The binder covers a patch of a bacterial cupin domain-containing protein where strands and loops meet a helical stretch near the C-terminus. This surface is largely polar, with both acidic and basic side chains.

Target sequence: MSFVDAKAAFRFAADKLQKHNLFETAHMFCDVYCLEPGQAQKPHAHAGATKFYFVLEGRVRATLGSETRELGPGELAWSAPGESHGVENASNERAVLLVVMSPNPNSK

Starting binder: RASSENASPRSQRFARSYVRSMQKNWSDYEGLSIEERAEAFARKVGGYTQKEVDEGIDYYIDNYP

A model of the two together, with the target as the first chain:
Amino acid sequence: MSFVDAKAAFRFAADKLQKHNLFETAHMFCDVYCLEPGQAQKPHAHAGATKFYFVLEGRVRATLGSETRELGPGELAWSAPGESHGVENASNERAVLLVVMSPNPNSK
Amino acid sequence: RASSENASPRSQRFARSYVRSMQKNWSDYEGLSIEERAEAFARKVGGYTQKEVDEGIDYYIDNYP
Repeated sequence: MSFVDAKAAFRFAADKLQKHNLFETAHMFCDVYCLEPGQAQKPHAHAGATKFYFVLEGRVRATLGSETRELGPGELAWSAPGESHGVENASNERAVLLVVMSPNPNSK
Repeated sequence: RASSENASPRSQRFARSYVRSMQKNWSDYEGLSIEERAEAFARKVGGYTQKEVDEGIDYYIDNYP
């Protein structure tokens, strides 16, 4: 089905950042990331996909290449194929991100 | 607990092989959850314990998308 409630996937764990897949097709990968304070996705790159982080709740620090910016709800950071990217919840509150990649690396 | 840094070499191999299978045969997996796809792949190829499959799924989630 093509209808998803992202809030049903807002689940956290104390030991690491949680990634919950909302949907996946050959053309697109769509997750929710749930971060307790201090949790992070370390910088890395995807050779064949554009990816974005979009803040649904809270605040995160996003690093793209050598630049780092703080993002709050409604703000987005995106990376080109091959561009290093990462995200950290450096705040004292929970954060939730919508994360999308296109095309889906699993279909290539 | 079951973090990607603690995954055995066999569990990491499971994750790589699972991704490769999806890349070759995406239509066989479309509509399945990450876990359902991994279990289907595990049954197809055989030779992995449930612990290795579970660790492989965690490793995939942590390190791929």

All structures and binding effects here are computed, and no binder has been made or tested. Each candidate is compared with the parent sequence, the best design up to that point. Substitutions are always in the binder.

## Candidate 1

Tyrosine 18 changes to methionine and isoleucine 61 to alanine. Tyr18 has no lasting target contact, while Ile61 rests against target Lys19 and hydrogen-bonds to it through the backbone. According to the structural model, the pair increases binding.

Met18 also makes no lasting contact, and Ala61 keeps only the backbone bond. Binder Tyr64 gains a backbone bond to target Lys19, but Asp62 loses its own. The contacts do not explain the gain. Both substitutions enter the parent sequence.

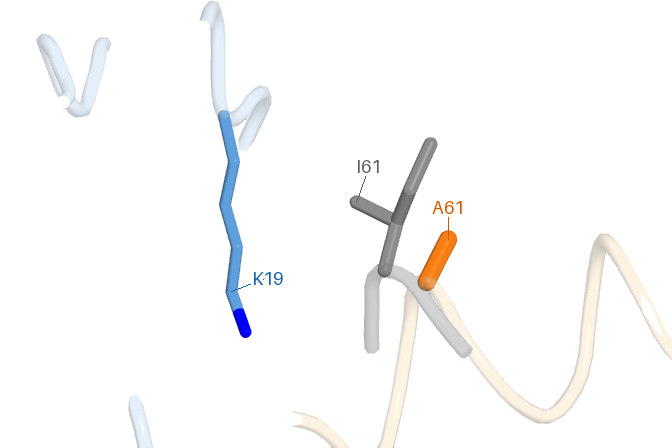
Isoleucine 61 to alanine beside target Lys19, with the old side chain gray, the new one orange and target residues blue. Throughout, dashed lines are the polar contacts of just the one model drawn; the text goes by what most predictions agree on, which may be fewer bonds.

## Candidate 2

Glutamate 30, which grazes target Thr25 and Ala26, changes to glutamine. Tyrosine 60, which hydrogen-bonds to target Asn106, changes to isoleucine. With these substitutions, the binder is expected to bind far less tightly.

No reliable pose emerges. Isoleucine cannot replace the tyrosine's hydrogen bond, a plausible cause, though Gln30 may contribute.

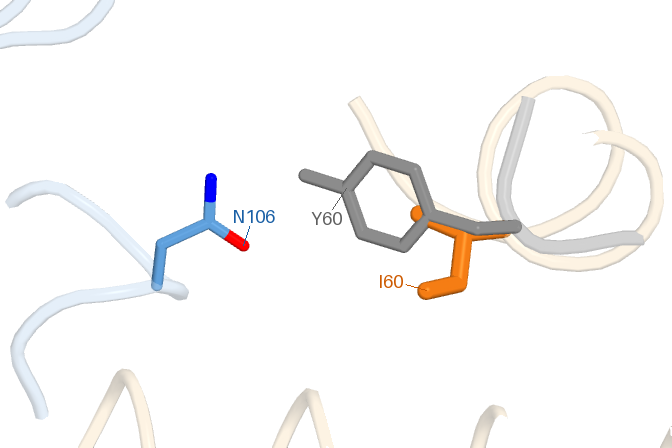
Tyrosine 60 to isoleucine, overlaid on the parent's pose, near target Asn106.

## Candidate 3

Glutamine 23 changes to arginine and tryptophan 26 to phenylalanine. Gln23 hydrogen-bonds to the backbone of target Pro105 and Asn106 and lies along Asn106 to Lys108. Trp26 spans target Glu24 to Ala26, Asn106 and Ser107. The prediction places the pair far below the parent sequence.

The binder's position becomes uncertain. Arginine may be repelled by target Lys108, and phenylalanine may be too small to bridge both target segments.

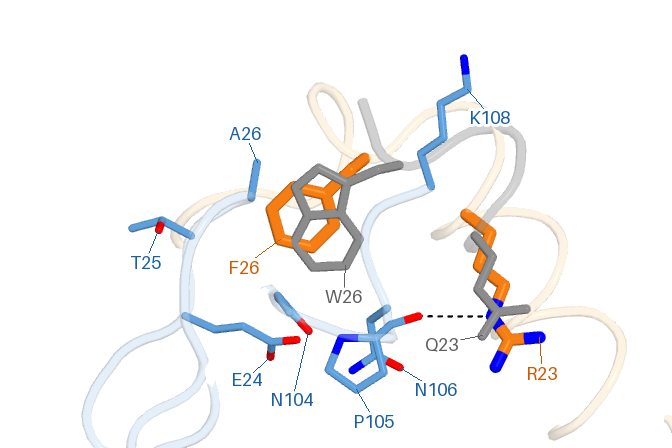
Glutamine 23 to arginine and tryptophan 26 to phenylalanine, with target Glu24 to Ala26, Asn104 to Asn106 and Lys108.

## Candidate 4

Glutamine 23, bonded to the target backbone at Pro105, changes to methionine. Glutamate 30, at the fringe of target Thr25 and Ala26, changes to aspartate. In the model, this sharply decreases binding.

The complex has no dependable arrangement. Methionine is similar in size to glutamine but lacks its amide, so lost hydrogen bonding is a likely factor.

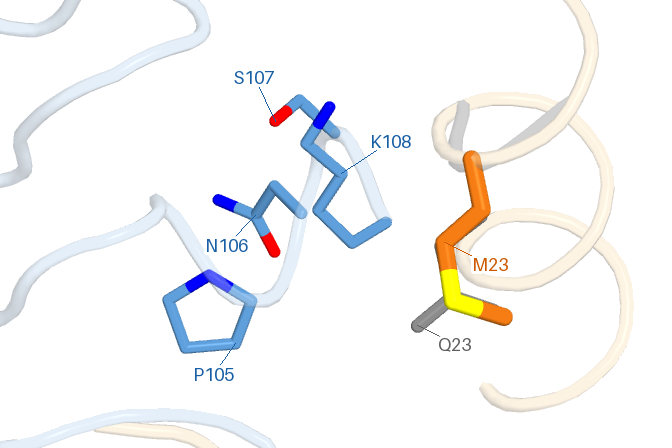
Glutamine 23 to methionine, overlaid on the parent's pose, beside target Pro105 to Lys108.

## Candidate 5

Tryptophan 26 changes to phenylalanine and tyrosine 60 to aspartate. Both original residues touch target Asn106, and Trp26 also covers Glu24 to Ala26 and Ser107. This binder is expected to bind much less tightly.

It cannot be placed with confidence. Both side chains shrink, and aspartate may bring an unwelcome charge toward target Glu24.

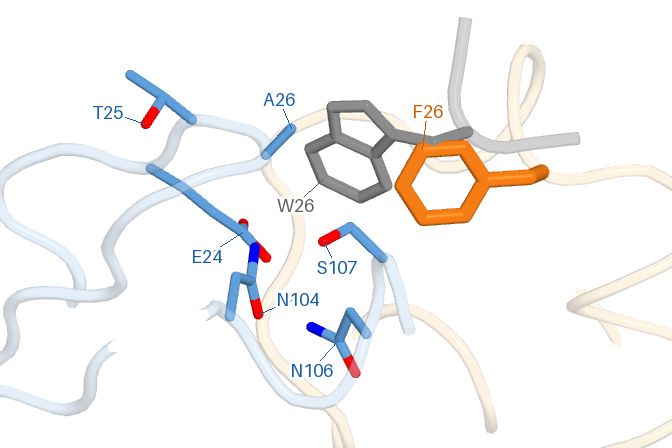
Tryptophan 26 to phenylalanine, overlaid on the parent's pose, among target Glu24 to Ala26, Asn104, Asn106 and Ser107.

## Candidate 6

Glutamine 23 changes to histidine and tyrosine 60 to asparagine. The original residues hydrogen-bond to target Pro105 and Asn106. The computed result falls well below the parent sequence.

No clear binding mode appears. Both replacements can form hydrogen bonds, which suggests that reach and geometry matter as well as polarity.

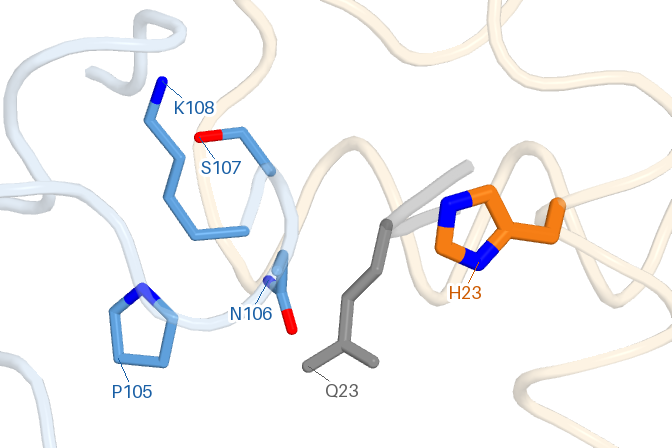
Glutamine 23 to histidine, overlaid on the parent's pose, beside target Pro105 to Lys108.

## Candidate 7

Glutamine 23, lying along target Pro105 to Lys108, changes to valine. Tyrosine 64, whose backbone bonds to target Lys19, changes to arginine. According to the model, these substitutions decrease binding.

The binder shifts. Val23 meets target Thr25, Ala26 and Ser107, while binder Trp26 leaves Thr25 and Ala26. Arg64 keeps the backbone bond and forms salt bridges with target Glu24 and Asp31. These apparently fail to make up for the lost Gln23 bonds and the displaced tryptophan.

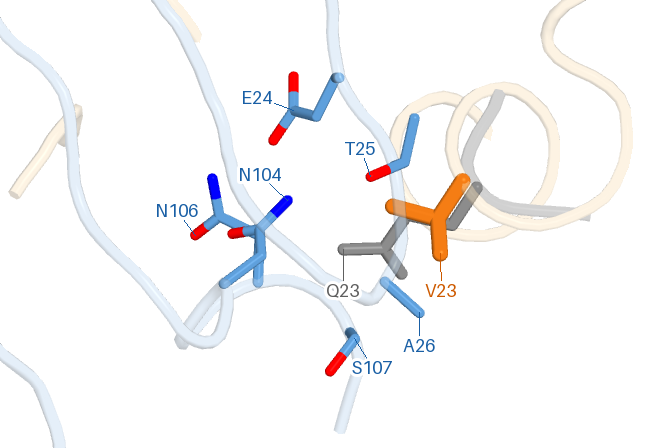
Glutamine 23 to valine, with the parent overlaid on the new pose, near target Glu24 to Ala26, Asn104, Asn106 and Ser107.

## Candidate 8

Glutamate 30 changes to alanine and aspartate 58 to phenylalanine. Glu30 only brushes target Thr25 and Ala26, as Asp58 does Lys16. With this pair, the binder is expected to bind less tightly.

The pose is uncertain, and such light contacts hardly explain the loss. Removing acidic groups might weaken attraction to the target's lysines or unsettle the binder itself.

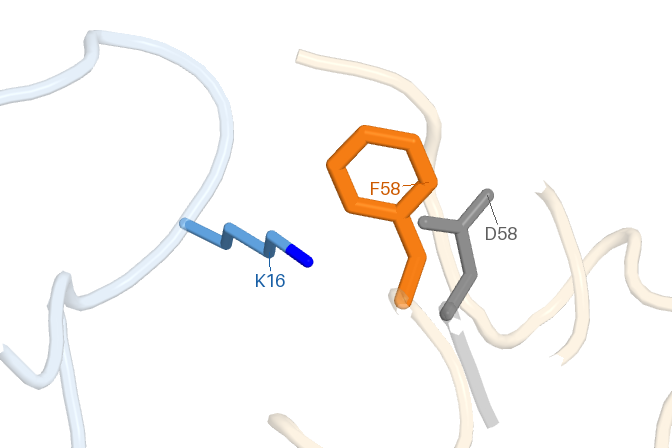
Aspartate 58 to phenylalanine near target Lys16.

## Candidate 9

Arginine 37, which forms a salt bridge with target Glu24, changes to glutamate. Tyrosine 64, backbone-bonded to target Lys19, changes to arginine. The prediction puts this candidate far behind the parent sequence.

No trustworthy pose results. Arg64 is compatible with a bound pose in candidate 7, so suspicion falls on the charge reversal facing target Glu24.

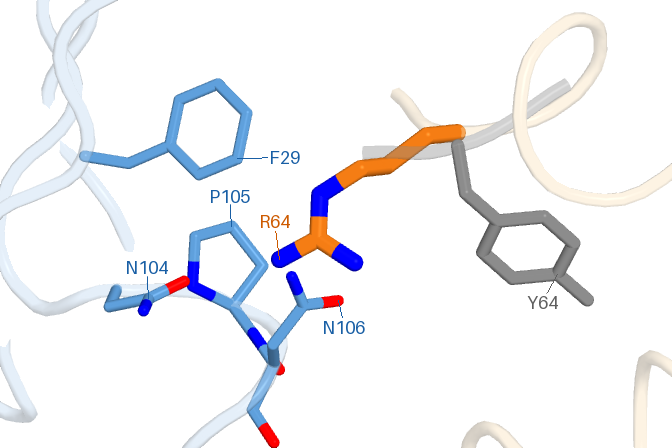
Tyrosine 64 to arginine, overlaid on the parent's pose, near target Phe29 and Asn104 to Asn106.

## Candidate 10

Tyrosine 60, the partner of target Asn106, changes to histidine. Proline 65, nestled against target Phe29, Met101 and Pro105, changes to alanine. Modelled binding drops steeply.

The binder finds no convincing placement. Histidine may not reach as far as tyrosine's hydroxyl, and alanine offers less surface to the nonpolar patch.

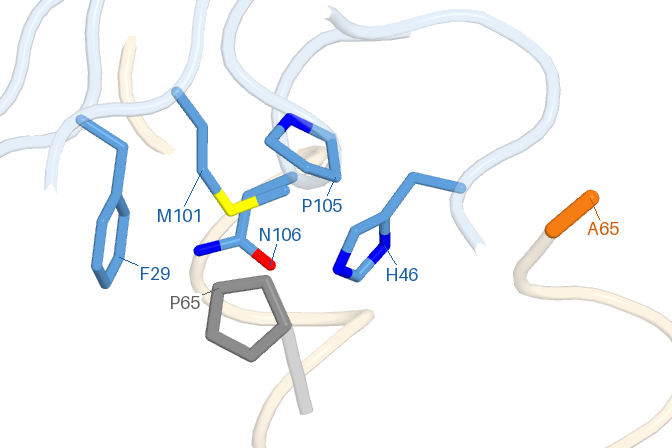
Proline 65 to alanine, overlaid on the parent's pose, near target Phe29, His46, Met101, Pro105 and Asn106.

## Candidate 11

Glutamate 30, just touching target Thr25 and Ala26, changes to lysine. Arginine 37, paired with target Glu24, changes to alanine. Much weaker binding is expected.

The pose is unresolved. Alanine cannot form the salt bridge, and a positive charge at position 30 does not appear to stand in for it.

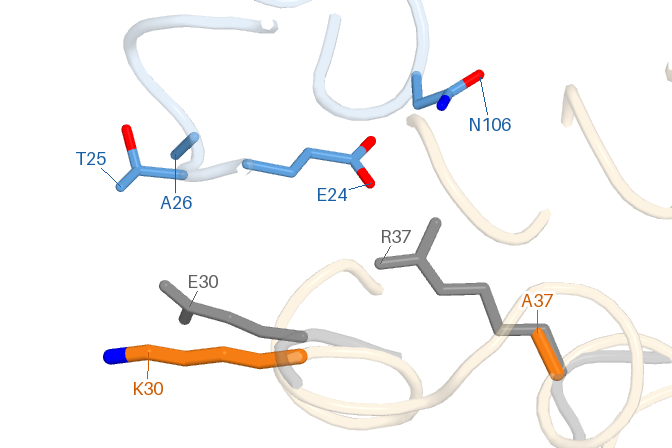
Glutamate 30 to lysine and arginine 37 to alanine, overlaid on the parent's pose, near target Glu24 to Ala26 and Asn106.

## Candidate 12

Valine 53, which has no lasting target contact, changes to isoleucine. Proline 65, against target Phe29, Met101 and Pro105, changes to histidine. The prediction places the pair far above the parent sequence.

His65 lies against target Asn21, Phe29 and Asp31, hydrogen-bonds to Glu24 and Asp31, and makes a backbone bond to Tyr33. Binder Tyr60 and Arg37 gain hydrogen bonds to target Glu24, and Asp58 pairs with target Lys16, although binder Met22, Gln23 and Ala61 lose contacts.

A ring that donates hydrogen bonds seems well suited to this aromatic and acidic site. Ile53 makes no lasting contact but could help within the binder. Both substitutions are carried forward.

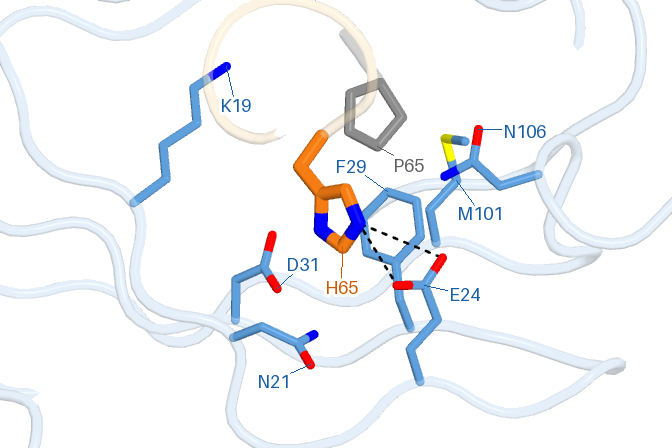
Proline 65 to histidine among target Lys19, Asn21, Glu24, Phe29, Asp31, Met101 and Asn106.

## Candidate 13

Methionine 22, which now skims target Glu24, Asn106 and Ser107, changes to glutamine. Serine 33, without a lasting contact, changes to threonine. According to the model, binding is essentially unaffected.

Gln22 hydrogen-bonds to the backbone of target Asn106, and Thr33 stays clear of the interface. Binder Arg37 loses its bond to the target Glu24 backbone and Asp58 its salt bridge with target Lys16, perhaps cancelling the gain. The parent sequence is unchanged.

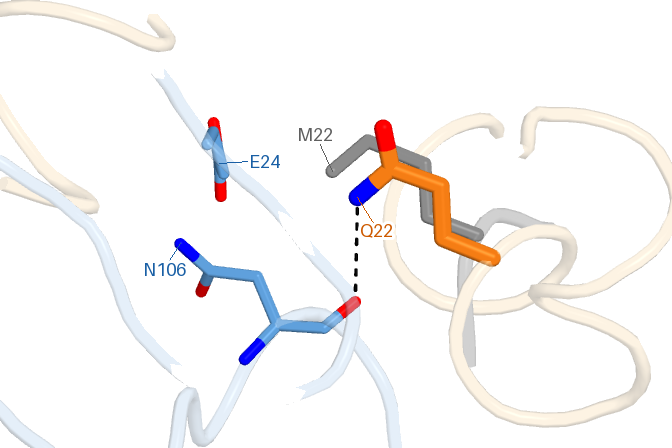
Methionine 22 to glutamine near target Glu24 and Asn106.

## Candidate 14

Methionine 22 again changes to glutamine, and alanine 61 returns to isoleucine. Met22 lightly touches target Glu24, Asn106 and Ser107, and Ala61 barely reaches Lys19. With these substitutions, the binder is expected to bind more tightly.

Gln22 makes the same bond, and Arg37 and Asp58 suffer the same losses, as in candidate 13. Here, Ile61 also presses against target Lys19, and binder Ile34 meets target Asn21. This extra packing probably makes the difference, though candidate 1 shows that improvement is possible without isoleucine. Both substitutions are kept.

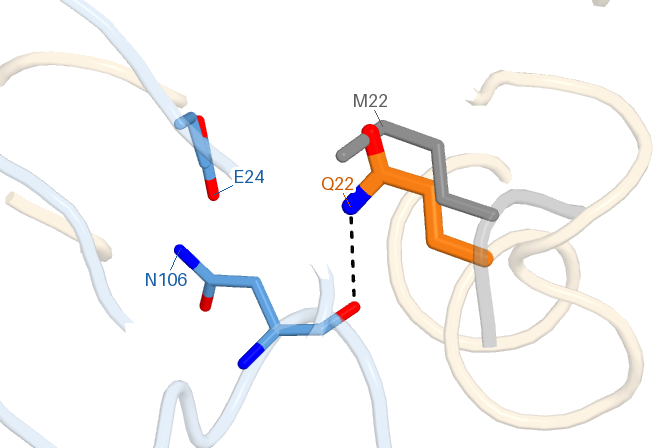
Methionine 22 to glutamine, accompanying alanine 61 to isoleucine, with target Glu24 and Asn106.

## Candidate 15

Valine 19, in faint contact with target Asn106, changes to threonine. Histidine 65, resting on target Phe29 and bonded to Glu24 and Asp31, changes to glutamate. The computed result lies far below the parent sequence.

No credible pose remains. Glutamate removes the ring and would face acidic target residues, making repulsion a likely cause.

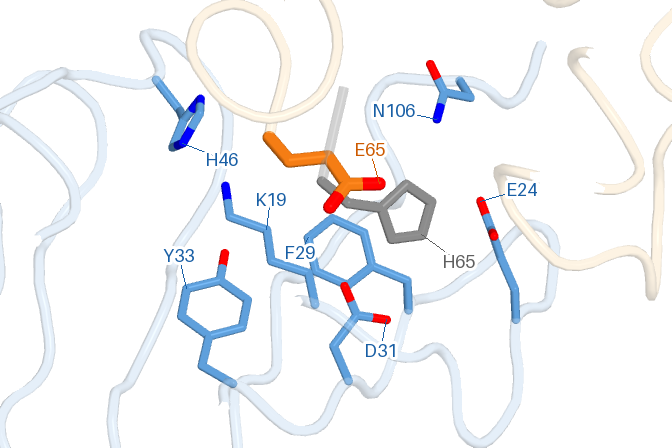
Histidine 65 to glutamate near target Lys19, Glu24, Phe29, Asp31, Tyr33, His46 and Asn106.

## Candidate 16

Glutamine 23, bonded to the target Pro105 backbone and lying along Asn106 to Lys108, changes to aspartate. Aspartate 62, with a salt bridge to target Lys16 and a backbone bond to Lys19, changes to glutamate. In the model, the pair greatly decreases binding.

Glu62 preserves both interactions. Asp23 bonds to the target Ser107 backbone and touches Lys108, but loses Pro105 and Asn106. Being shorter and lacking an amide donor, it is the likelier cause.

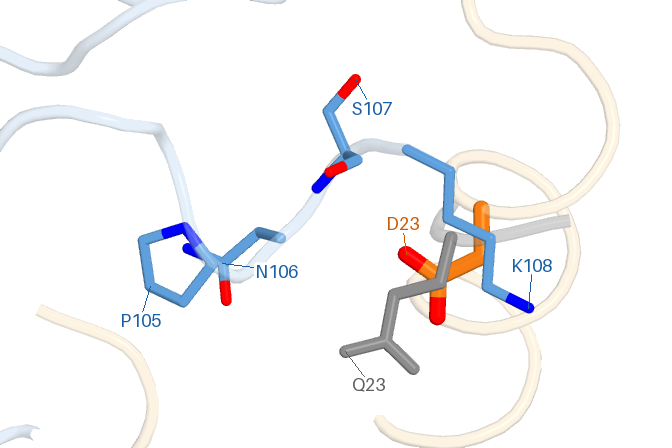
Glutamine 23 to aspartate beside target Pro105 to Lys108.

## What the predictions favor

Candidate 14 is the best design overall, with a confidently modelled interface and much stronger predicted binding than the start. It differs from the start at Met18, Gln22, Ile53 and His65.

Final binder: RASSENASPRSQRFARSMVRSQQKNWSDYEGLSIEERAEAFARKVGGYTQKEIDEGIDYYIDNYH

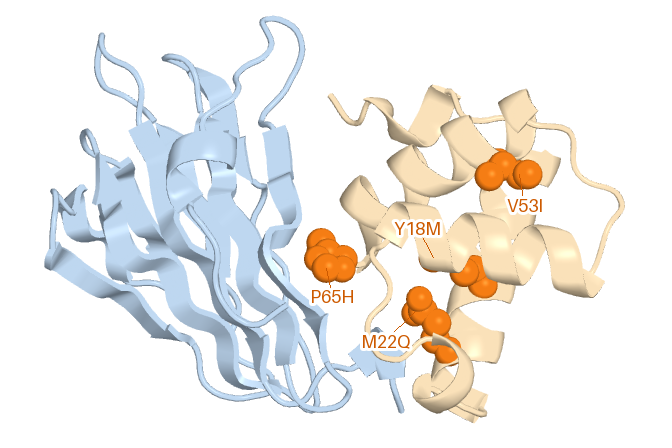
The final complex, with the target pale blue, the binder pale orange and side chains that differ from the start as orange spheres.

Substitutions come in pairs, so individual roles remain inferences. Along the target's C-terminal stretch, the predictions favor glutamine at binder position 23, a broad tryptophan at 26 and a long, hydrogen-bonding tyrosine at 60. Glutamine at 22 adds a bond but shows no clear benefit alone.

Near target Glu24 and Asp31, they favor arginine at binder position 37 and histidine at 65. On the lysine side, they favor an acid at 62 for target Lys16 and, in the final context, isoleucine at 61 against Lys19.

They disfavor acids at 37, 60 or 65, smaller side chains at 26 or 60, and every tested replacement of Gln23. Glu30 is also safest left alone: every candidate that changes it is predicted to bind more weakly, although its light contacts do not explain why.